User: What is the target, and where does the binder sit?

Advisor: It is a CBS domain-containing protein from Acidobacteriota, possibly just one domain of it. A three-helix minibinder of 79 residues lies against its C-terminal helices and a neighboring strand and loop. All structures and outcomes here are computed, with no experimental check.

User: The target sequence is MRCREIMTRDLAVATRDTPLIDVAAMMKDEDTGVIPVVEYDGTAITSGDANDAGNTRTANGIRGHGHLVGLITDRDIVVRSIAEGKDPRTTRAEEIMTTDISTAKPNDRVVDVIRKMGDKQVRRIPVVGDNGQLRGMISMADIALETEEDTELADALEEISSGSSFWNKIFG

The starting binder is SEELEKRLHLAFLLTYMLVSELVPDEYFEATKKIFKSIYEAIFLNPDISEEAKEEILEAFWELVKELREAVREKIRRRQ

Predicted starting complex, target first:
């Protein structure tokens, strides 16, 4: 089972210049503690490819795939903005976003993404294409809803958990 | 058996993931601690019989079914 088969494609995203107050509103509306930050180049993606690229929702409407440049967590807003006395109405997403982020590819095995979720202590991982464009987000819920009694995943899980700290990393 | 063990690990993992989606974020660390304890009691306890593991597997799949309904309803309410 591959990430492209189960990932969430309909995403709310911020851009570099999105005010933090709008990012927080997206977190509330999407019921998530994580919003991806994307960048669109000035010339290409907004005009011809929206339906082929899938949809991402921005503060300025629906656009094609942007290039993933960061993530913002609810903790980032508290620690890097509010605790530093920054005004969330004027602070931009790029000022506080995390740029060293773990990603998956659409063709990655779901079991390897589960391992990465444990290693990074996260419940959601961005899925990016070879060109760095955000294709989706994969969550523990995505995996758990779509995994019927999948013997392929069970076999892969045994393979990656045999004699290592896999389960310790999953549960911390 | 080896096949039973693999199926039990999968069902346990899916149960954990579904519960993690349903609980508020502030309980995520507590959720991990609870499931770590359950893991140790089932998989690291040499005294659990194969028959008991089969019963536990059936119980996990019933729970997965109920938790999936709850997660899908939660997602539907957001739309």
């Amino acid at each position: 089972m591959r990430c492209r088969e189960i990932m969430t494609r309909d995403l709310a995203v911020a851009t570099r210049d999105t005010p933090l107050i709008d990012v927080a509103a997206m977190m509330k509306d999407e019921d998530t503690g994580v919003i991806p930050v994307v960048e669109y180049d000035g010339t290409a993606i907004t005009s011809g490819d929206a339906n082929d690229a899938g949809n991402t929702r921005t503060a300025n409407g629906i656009r094609g795939h942007g290039h993933l440049v960061g993530l913002i967590t609810d903790r980032d807003i508290v620690v890097r903005s509010i605790a530093e006395g920054k005004d969330p109405r004027t602070t931009r997403a790029e000022e506080i976003m995390t740029t060293d982020i773990s990603t998956a590819k659409p063709n990655d095995r779901v079991v390897d993404v589960i391992r990465k979720m444990g290693d990074k202590q996260v419940r959601r991982i961005p899925v990016v294409g070879d060109n760095g464009q955000l294709r989706g987000m994969i969550s523990m819920a995505d995996i758990a809803l779509e995994t019927e009694e999948d013997t392929e995943l069970a076999d892969a899980l045994e393979e990656i958990s045999s004699g290592s700290s896999f389960w310790n990393k999953i549960f911390g | 058996s080896e096949e039973l063990e693999k199926r039990l690990h999968l069902a346990f993992l899916l149960t954990y993931m579904l519960v993690s989606e349903l609980v508020p974020d502030e309980y995520f660390e507590a959720t991990k601690k609870i499931f770590k304890s359950i893991y140790e009691a089932i998989f690291l306890n040499p005294d659990i019989s194969e028959e008991a593991k089969e019963e536990i597997l059936e119980a996990f799949w019933e729970l997965v079914k109920e938790l999936r309904e709850a997660v899908r309803e939660k997602i539907r309410r957001r739309q």

Every replacement is in the binder, and the contacts I name are on the target. Leu13 touches Ile114, Leu157 and Trp167, Tyr39 touches Trp167 and Phe171, and Arg78 pairs with target Asp31. What affinity change is expected with phenylalanine in place of Leu13, aspartate in place of Tyr39 and lysine in place of Arg78?

Advisor: A decrease, so the start remains the running best. Phe13 adds Ile170 and Lys78 keeps the salt bridge, but Asp39 hardly reaches either aromatic ring. Losing that cover may hurt, though no replacement is isolated.

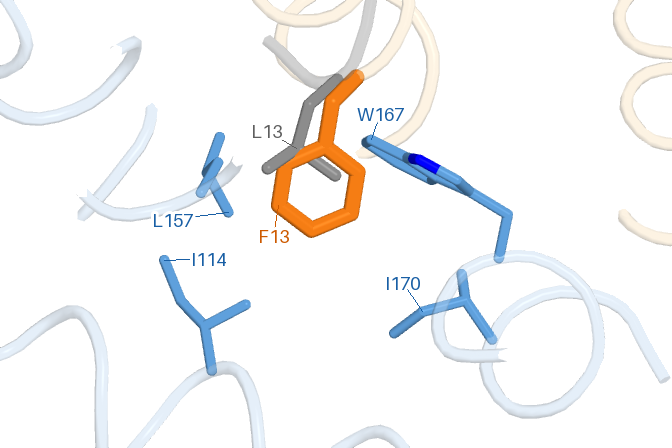
Phenylalanine in place of Leu13 near Ile114, Leu157, Trp167 and Ile170, with the old side chain gray, the new one orange and target residues blue. These views use one predicted model apiece and draw its polar contacts as dashes; the text counts only contacts that most of the models share.

User: Met17 rests on Ile114, Met140, Ile143 and Ala144, while Asn45 has no lasting contact. Up, down or flat: how do phenylalanine in place of Met17 and serine in place of Asn45 affect binding?

Advisor: Up, by prediction, and both carry forward. Phe17 keeps those partners except Ala144, and Ser45 stays off the target. A rigid ring may suit this hydrophobic patch, but the two effects can't be separated.

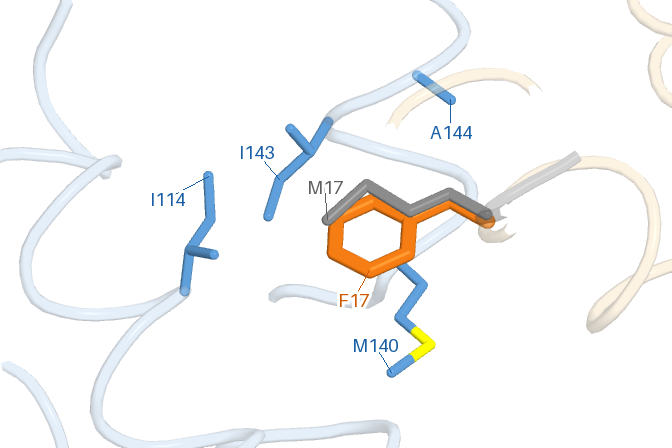
Phenylalanine in place of Met17 near Ile114, Met140, Ile143 and Ala144.

User: Leu10 lies against Thr147, Leu153 and Ala154. With lysine in place of Leu10, does the variant bind more tightly than the running best?

Advisor: Yes, it is predicted to, and it becomes the running best. Lys10 forms a salt bridge with Glu158, while binder Lys6 loses its own. Binder His9 and Leu13 gain Ser161, and Leu13 also gains Phe166, so the benefit may come from the first helix settling differently.

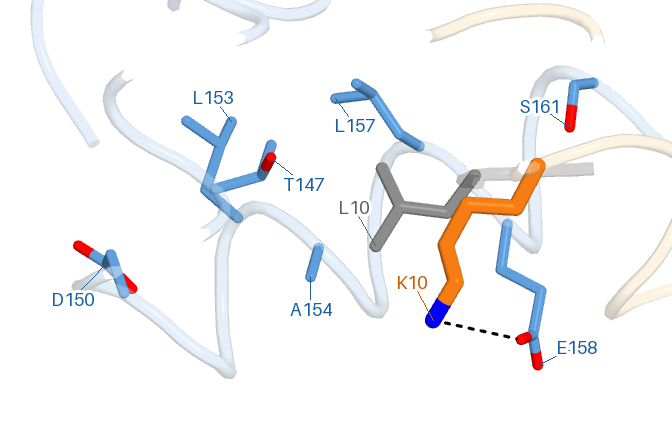
Lysine in place of Leu10 near Thr147, Leu153, Ala154 and Glu158.

User: Ile38 makes no regular contact, and Ile75 grazes Leu145. If built, would a variant with leucine in place of Ile38 and lysine in place of Ile75 beat the running best?

Advisor: Probably not; they are predicted to be even, and neither replacement is kept. Leu38 stays clear of the target, while Lys75 meets Leu145 and pairs with Asp142. An exposed salt bridge may barely repay the water it displaces.

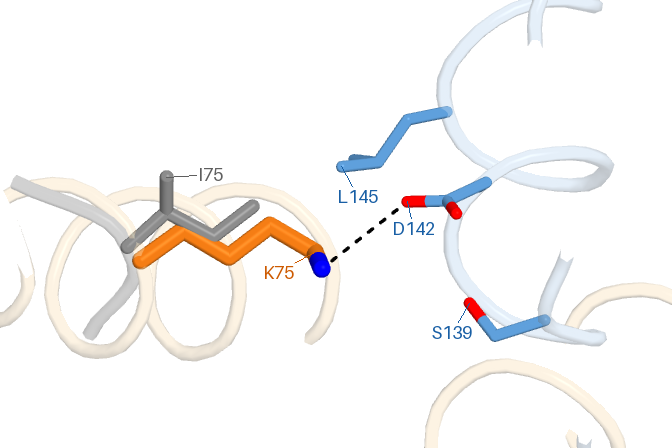
Lysine in place of Ile75 near Asp142 and Leu145.

User: His9 touches Ser161, Ser162 and Trp167, Tyr16 touches Met140 and Ile170, and Lys32 hydrogen-bonds to Gln121. Is binding better with arginine in place of His9, phenylalanine in place of Tyr16 and isoleucine in place of Lys32?

Advisor: Better, yes, in the predictions, and all three join the running best. Arg9 hydrogen-bonds to the Ser161 backbone, Phe16 keeps the same partners, and Ile32 lies on Ile170 and Phe171. Binder Lys10 trades its salt bridge for a backbone hydrogen bond with Ser161. More nonpolar cover and added hydrogen bonds could both contribute.

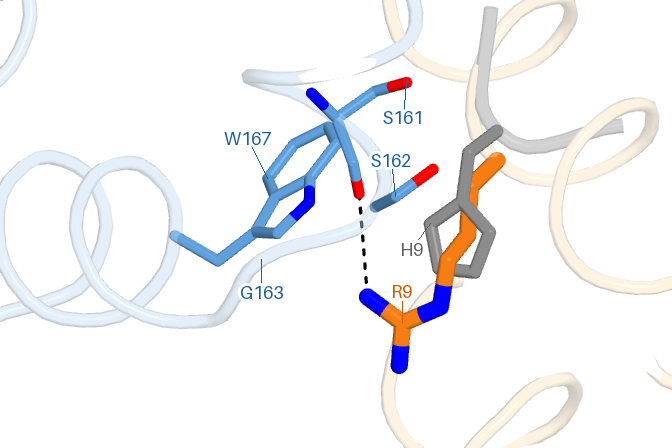
Arginine in place of His9 near Ser161, Ser162 and Trp167.

User: Glu21 pairs with Arg124 and touches Ala141, while Lys74 brushes target Asp31. Do tryptophan in place of Glu21 and arginine in place of Lys74 leave affinity intact?

Advisor: No, predicted affinity drops sharply. Arg74 gains a salt bridge with target Asp31, but Trp21 retains only Ala141. Leaving Arg124 beside a bulky, uncharged ring is a plausible cause.

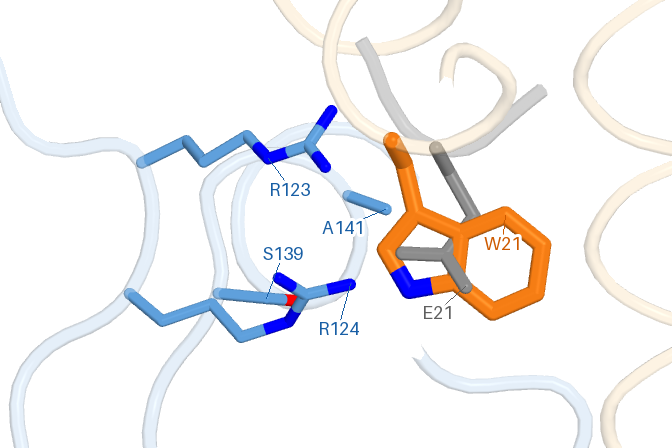
Tryptophan in place of Glu21 near Arg123, Arg124 and Ala141.

User: Asp25 touches target Gly33 and pairs with Arg123 and Arg124. What affinity change is expected with glutamate in place of Asp25?

Advisor: None to speak of, so Asp25 stays. Glu25 preserves both salt bridges, suggesting that either acid's length will serve.

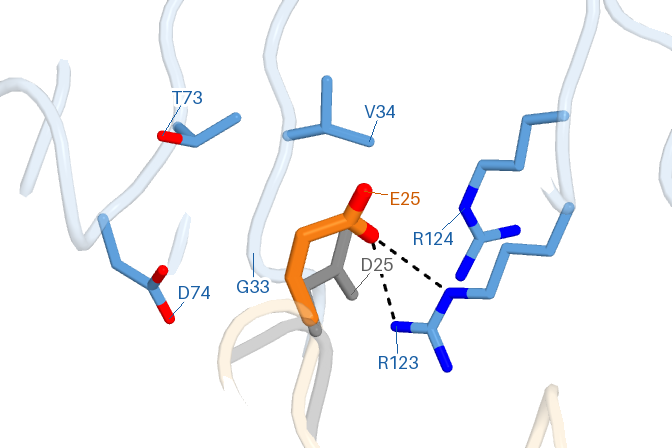
Glutamate in place of Asp25 near target Gly33, Arg123 and Arg124.

User: Phe16 covers Met140 and Ile170, and Phe28 covers Val122, Arg123 and Met140. Up, down or flat for isoleucine in place of Phe16 with methionine in place of Phe28?

Advisor: Down, and steeply, by prediction. Ile16 reaches only Phe171 and Met28 only Arg123, while binder Arg9 loses its serine contacts. Neither new side chain covers Met140, which probably needs the broad rings.

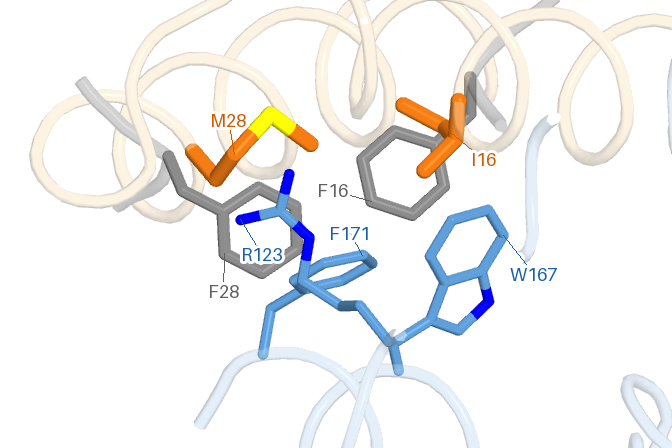
Methionine in place of Phe28 and isoleucine in place of Phe16 near Arg123, Trp167 and Phe171, with the old binder laid onto the new pose.

User: Leu13 now sits among Leu157, Ser161, Phe166 and Trp167. Asp25 pairs with Arg123 and Arg124, and Arg72 touches Leu145 and pairs with Glu148. Is binding tighter with tryptophan in place of Leu13, tryptophan in place of Asp25 and asparagine in place of Arg72?

Advisor: No, modelled binding is much weaker. Trp13 reaches Ile160 and Phe171 and hydrogen-bonds to Ser161, but binder Arg9 and Lys10 lose their bonds to that serine. Trp25 and Asn72 only skim the target. Crowding and lost salt bridges may share the blame.

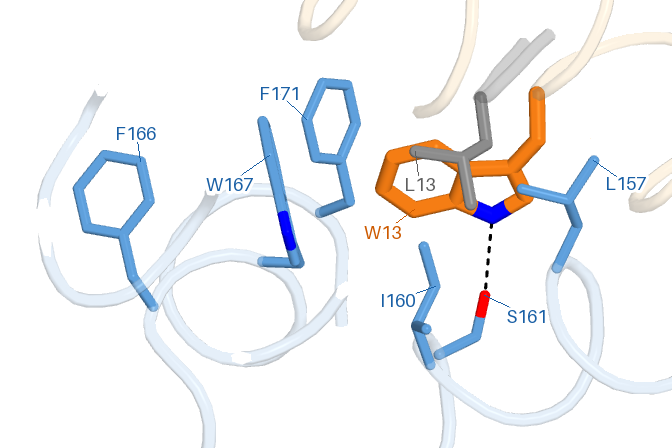
Tryptophan in place of Leu13 near Leu157, Ile160, Ser161, Trp167 and Phe171.

User: Pro24 grazes Arg123, Lys36 rests on Phe171, and Arg78 hydrogen-bonds to the backbone of target Glu30 and Asp31. Would methionine in place of Pro24, arginine in place of Lys36 and lysine in place of Arg78 beat the running best?

Advisor: Probably not; the variant is predicted to fall far short. Met24 still grazes Arg123, Arg36 adds a hydrogen bond to the Phe171 backbone, and Lys78 keeps the one to target Glu30. These local changes explain little. Removing proline might loosen the binder's loop, and its distant hydrogen bonds to Ser161 disappear.

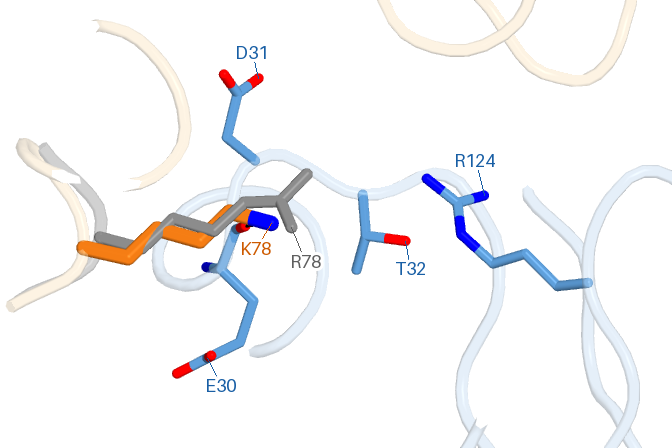
Lysine in place of Arg78 near target Glu30, Asp31 and Arg124.

User: Leu18 touches Ala144 and Leu145, and Phe35 touches Phe171. Is binding better with phenylalanine in place of Leu18 and glutamine in place of Phe35, or not?

Advisor: Not better; the prediction is far worse. Both keep their partners, but binder Arg68 loses Leu145 and its hydrogen bond to Ala144. Phe18 may crowd that area, and polar Gln35 may be a poor neighbor for an aromatic ring.

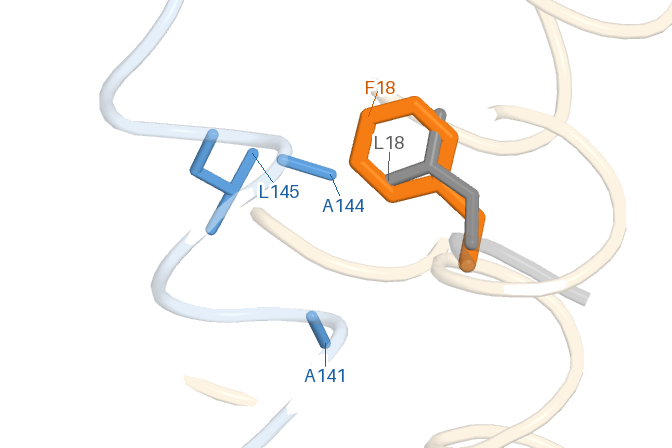
Phenylalanine in place of Leu18 near Ala141, Ala144 and Leu145.

User: Leu13 contacts Leu157, Ser161, Phe166 and Trp167. Does phenylalanine in place of Leu13, on its own, leave affinity intact?

Advisor: No, computed affinity falls a long way. Phe13 has the same partners, yet binder Arg9 and Lys10 lose their Ser161 hydrogen bonds and Phe16 loses Ile170. The ring seems too bulky for the helix to seat properly, which fits both earlier variants with an aromatic here.

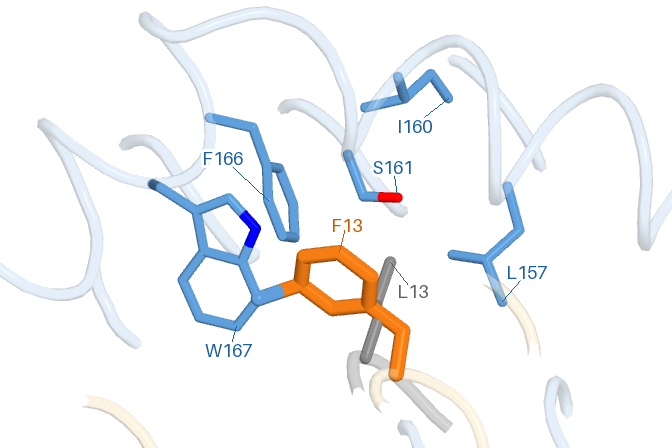
Phenylalanine in place of Leu13 near Leu157, Ser161, Phe166 and Trp167.

User: Lys10 touches Ala154, Glu158 and Ser161. Phe17 touches Ile114, Met140, Ile143, Leu157 and Phe166, and Ile32 touches Ile170 and Phe171. What change is expected with leucine in place of Lys10, methionine in place of Phe17 and lysine in place of Ile32?

Advisor: Hardly any in predicted affinity, so the running best stands. Leu10 meets Leu157 and Glu158, Met17 exchanges Phe166 for Ala144, and Lys32 regains Gln121. All three restore starting residues, so earlier gains evidently depend on context. Binder Arg9 also loses its Ser161 bond, so that loss alone probably can't explain the large drops elsewhere.

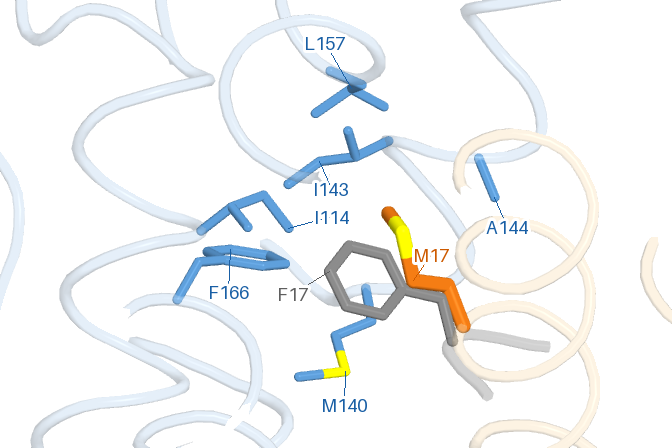
Methionine in place of Phe17 near Ile114, Met140, Ile143, Ala144, Leu157 and Phe166.

User: Lys6 only brushes Ser161 and Ser162. Up, down or flat for arginine in place of Lys6?

Advisor: Flat, by prediction, and Lys6 stays. Arg6 touches Ser162 and pairs with Glu158, but a salt bridge at this edge apparently adds little.

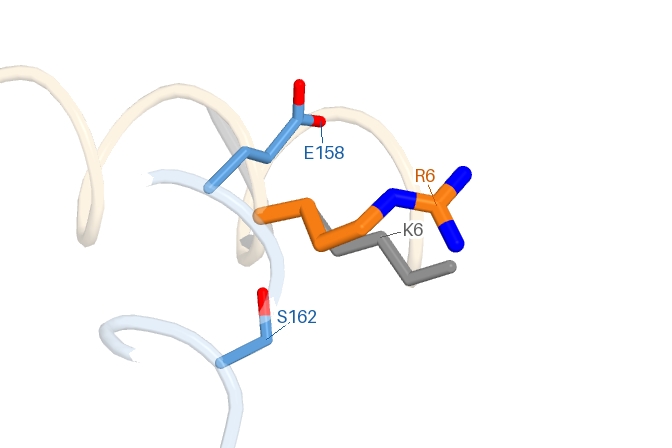
Arginine in place of Lys6 near Glu158 and Ser162.

User: Lys6 skims those serines, and Leu14 lies on Ala144 and Leu157. Is binding tighter with glutamine in place of Lys6 and lysine in place of Leu14?

Advisor: No, it is predicted to be weaker. Gln6 remains marginal. Lys14 hydrogen-bonds to Thr147 and pairs with Glu148, while binder Arg68 loses its hydrogen bonds to Ala144 and Thr147. The lysine may compete with Arg68 while bringing charge into a nonpolar spot.

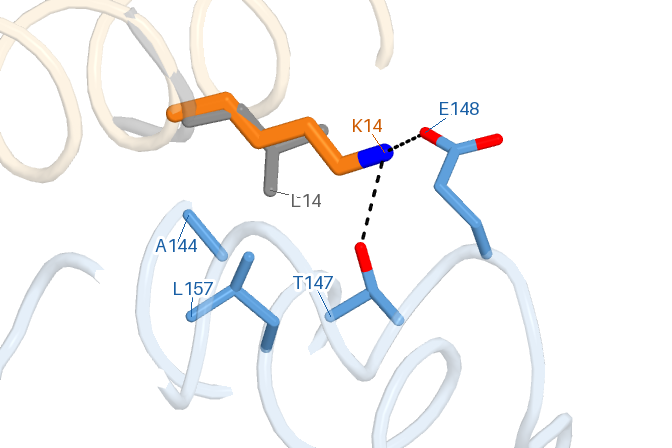
Lysine in place of Leu14 near Ala144, Thr147, Glu148 and Leu157.

User: Phe16 covers Met140 and Ile170, Ser20 touches Arg123 and makes a backbone hydrogen bond with it, and Ile75 grazes Asp142 and Leu145. Would asparagine in place of Phe16, asparagine in place of Ser20 and valine in place of Ile75 beat the running best?

Advisor: Probably not; predicted binding is far weaker, and the binder shifts position. Asn16 scarcely reaches Trp167 and Ile170, Asn20 keeps the backbone bond, and Val75 has no lasting contact. Uncovering Met140 is a likely cause, as in the variant with Ile16.

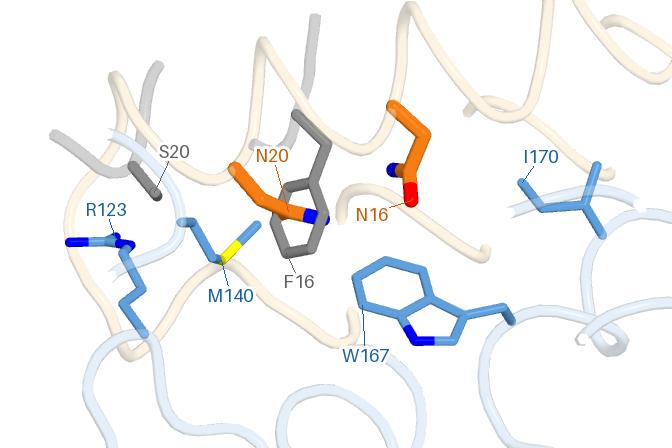
Asparagine in place of Ser20 and asparagine in place of Phe16 near Arg123, Met140, Trp167 and Ile170.

User: Which design is best overall?

Advisor: The one with Arg9, Lys10, Phe16, Phe17, Ile32 and Ser45. It is predicted to bind far better than the start, with a confidently modelled interface.

Its sequence is SEELEKRLRKAFLLTFFLVSELVPDEYFEATIKIFKSIYEAIFLSPDISEEAKEEILEAFWELVKELREAVREKIRRRQ

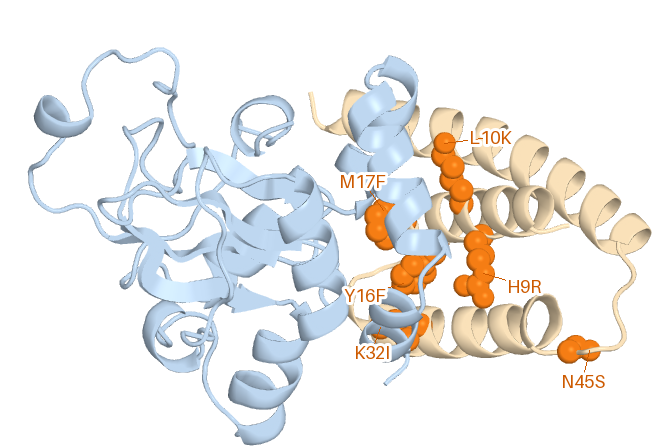
The whole final complex, with the target pale blue, the binder pale orange and side chains that differ from the start as orange spheres.

User: What does this target want from a binder?

Advisor: The predictions favor a fitted hydrophobic center. That means leucine at binder position 13 against target Leu157, Phe166 and Trp167, leucines at 14 and 18 over Ala144, and phenylalanines at 16 and 28 over Met140. Binder Phe35 and Tyr39 cover Phe171, and position 17 appears to accept phenylalanine or methionine.

Around that center, they favor acids at binder positions 21 and 25 facing the target's Arg123 and Arg124, Arg9 near Ser161, and Arg68 and Arg72 by Leu145 and Glu148. Extra salt bridges from positions 6 or 75 bring no evident gain.

They disfavor an aromatic at position 13 most clearly. With less certainty, because the replacements come in groups, they also argue against losing the rings at 16, 28, 35 or 39, adding charge at 14 or bulk at 18, and removing either acid or Pro24.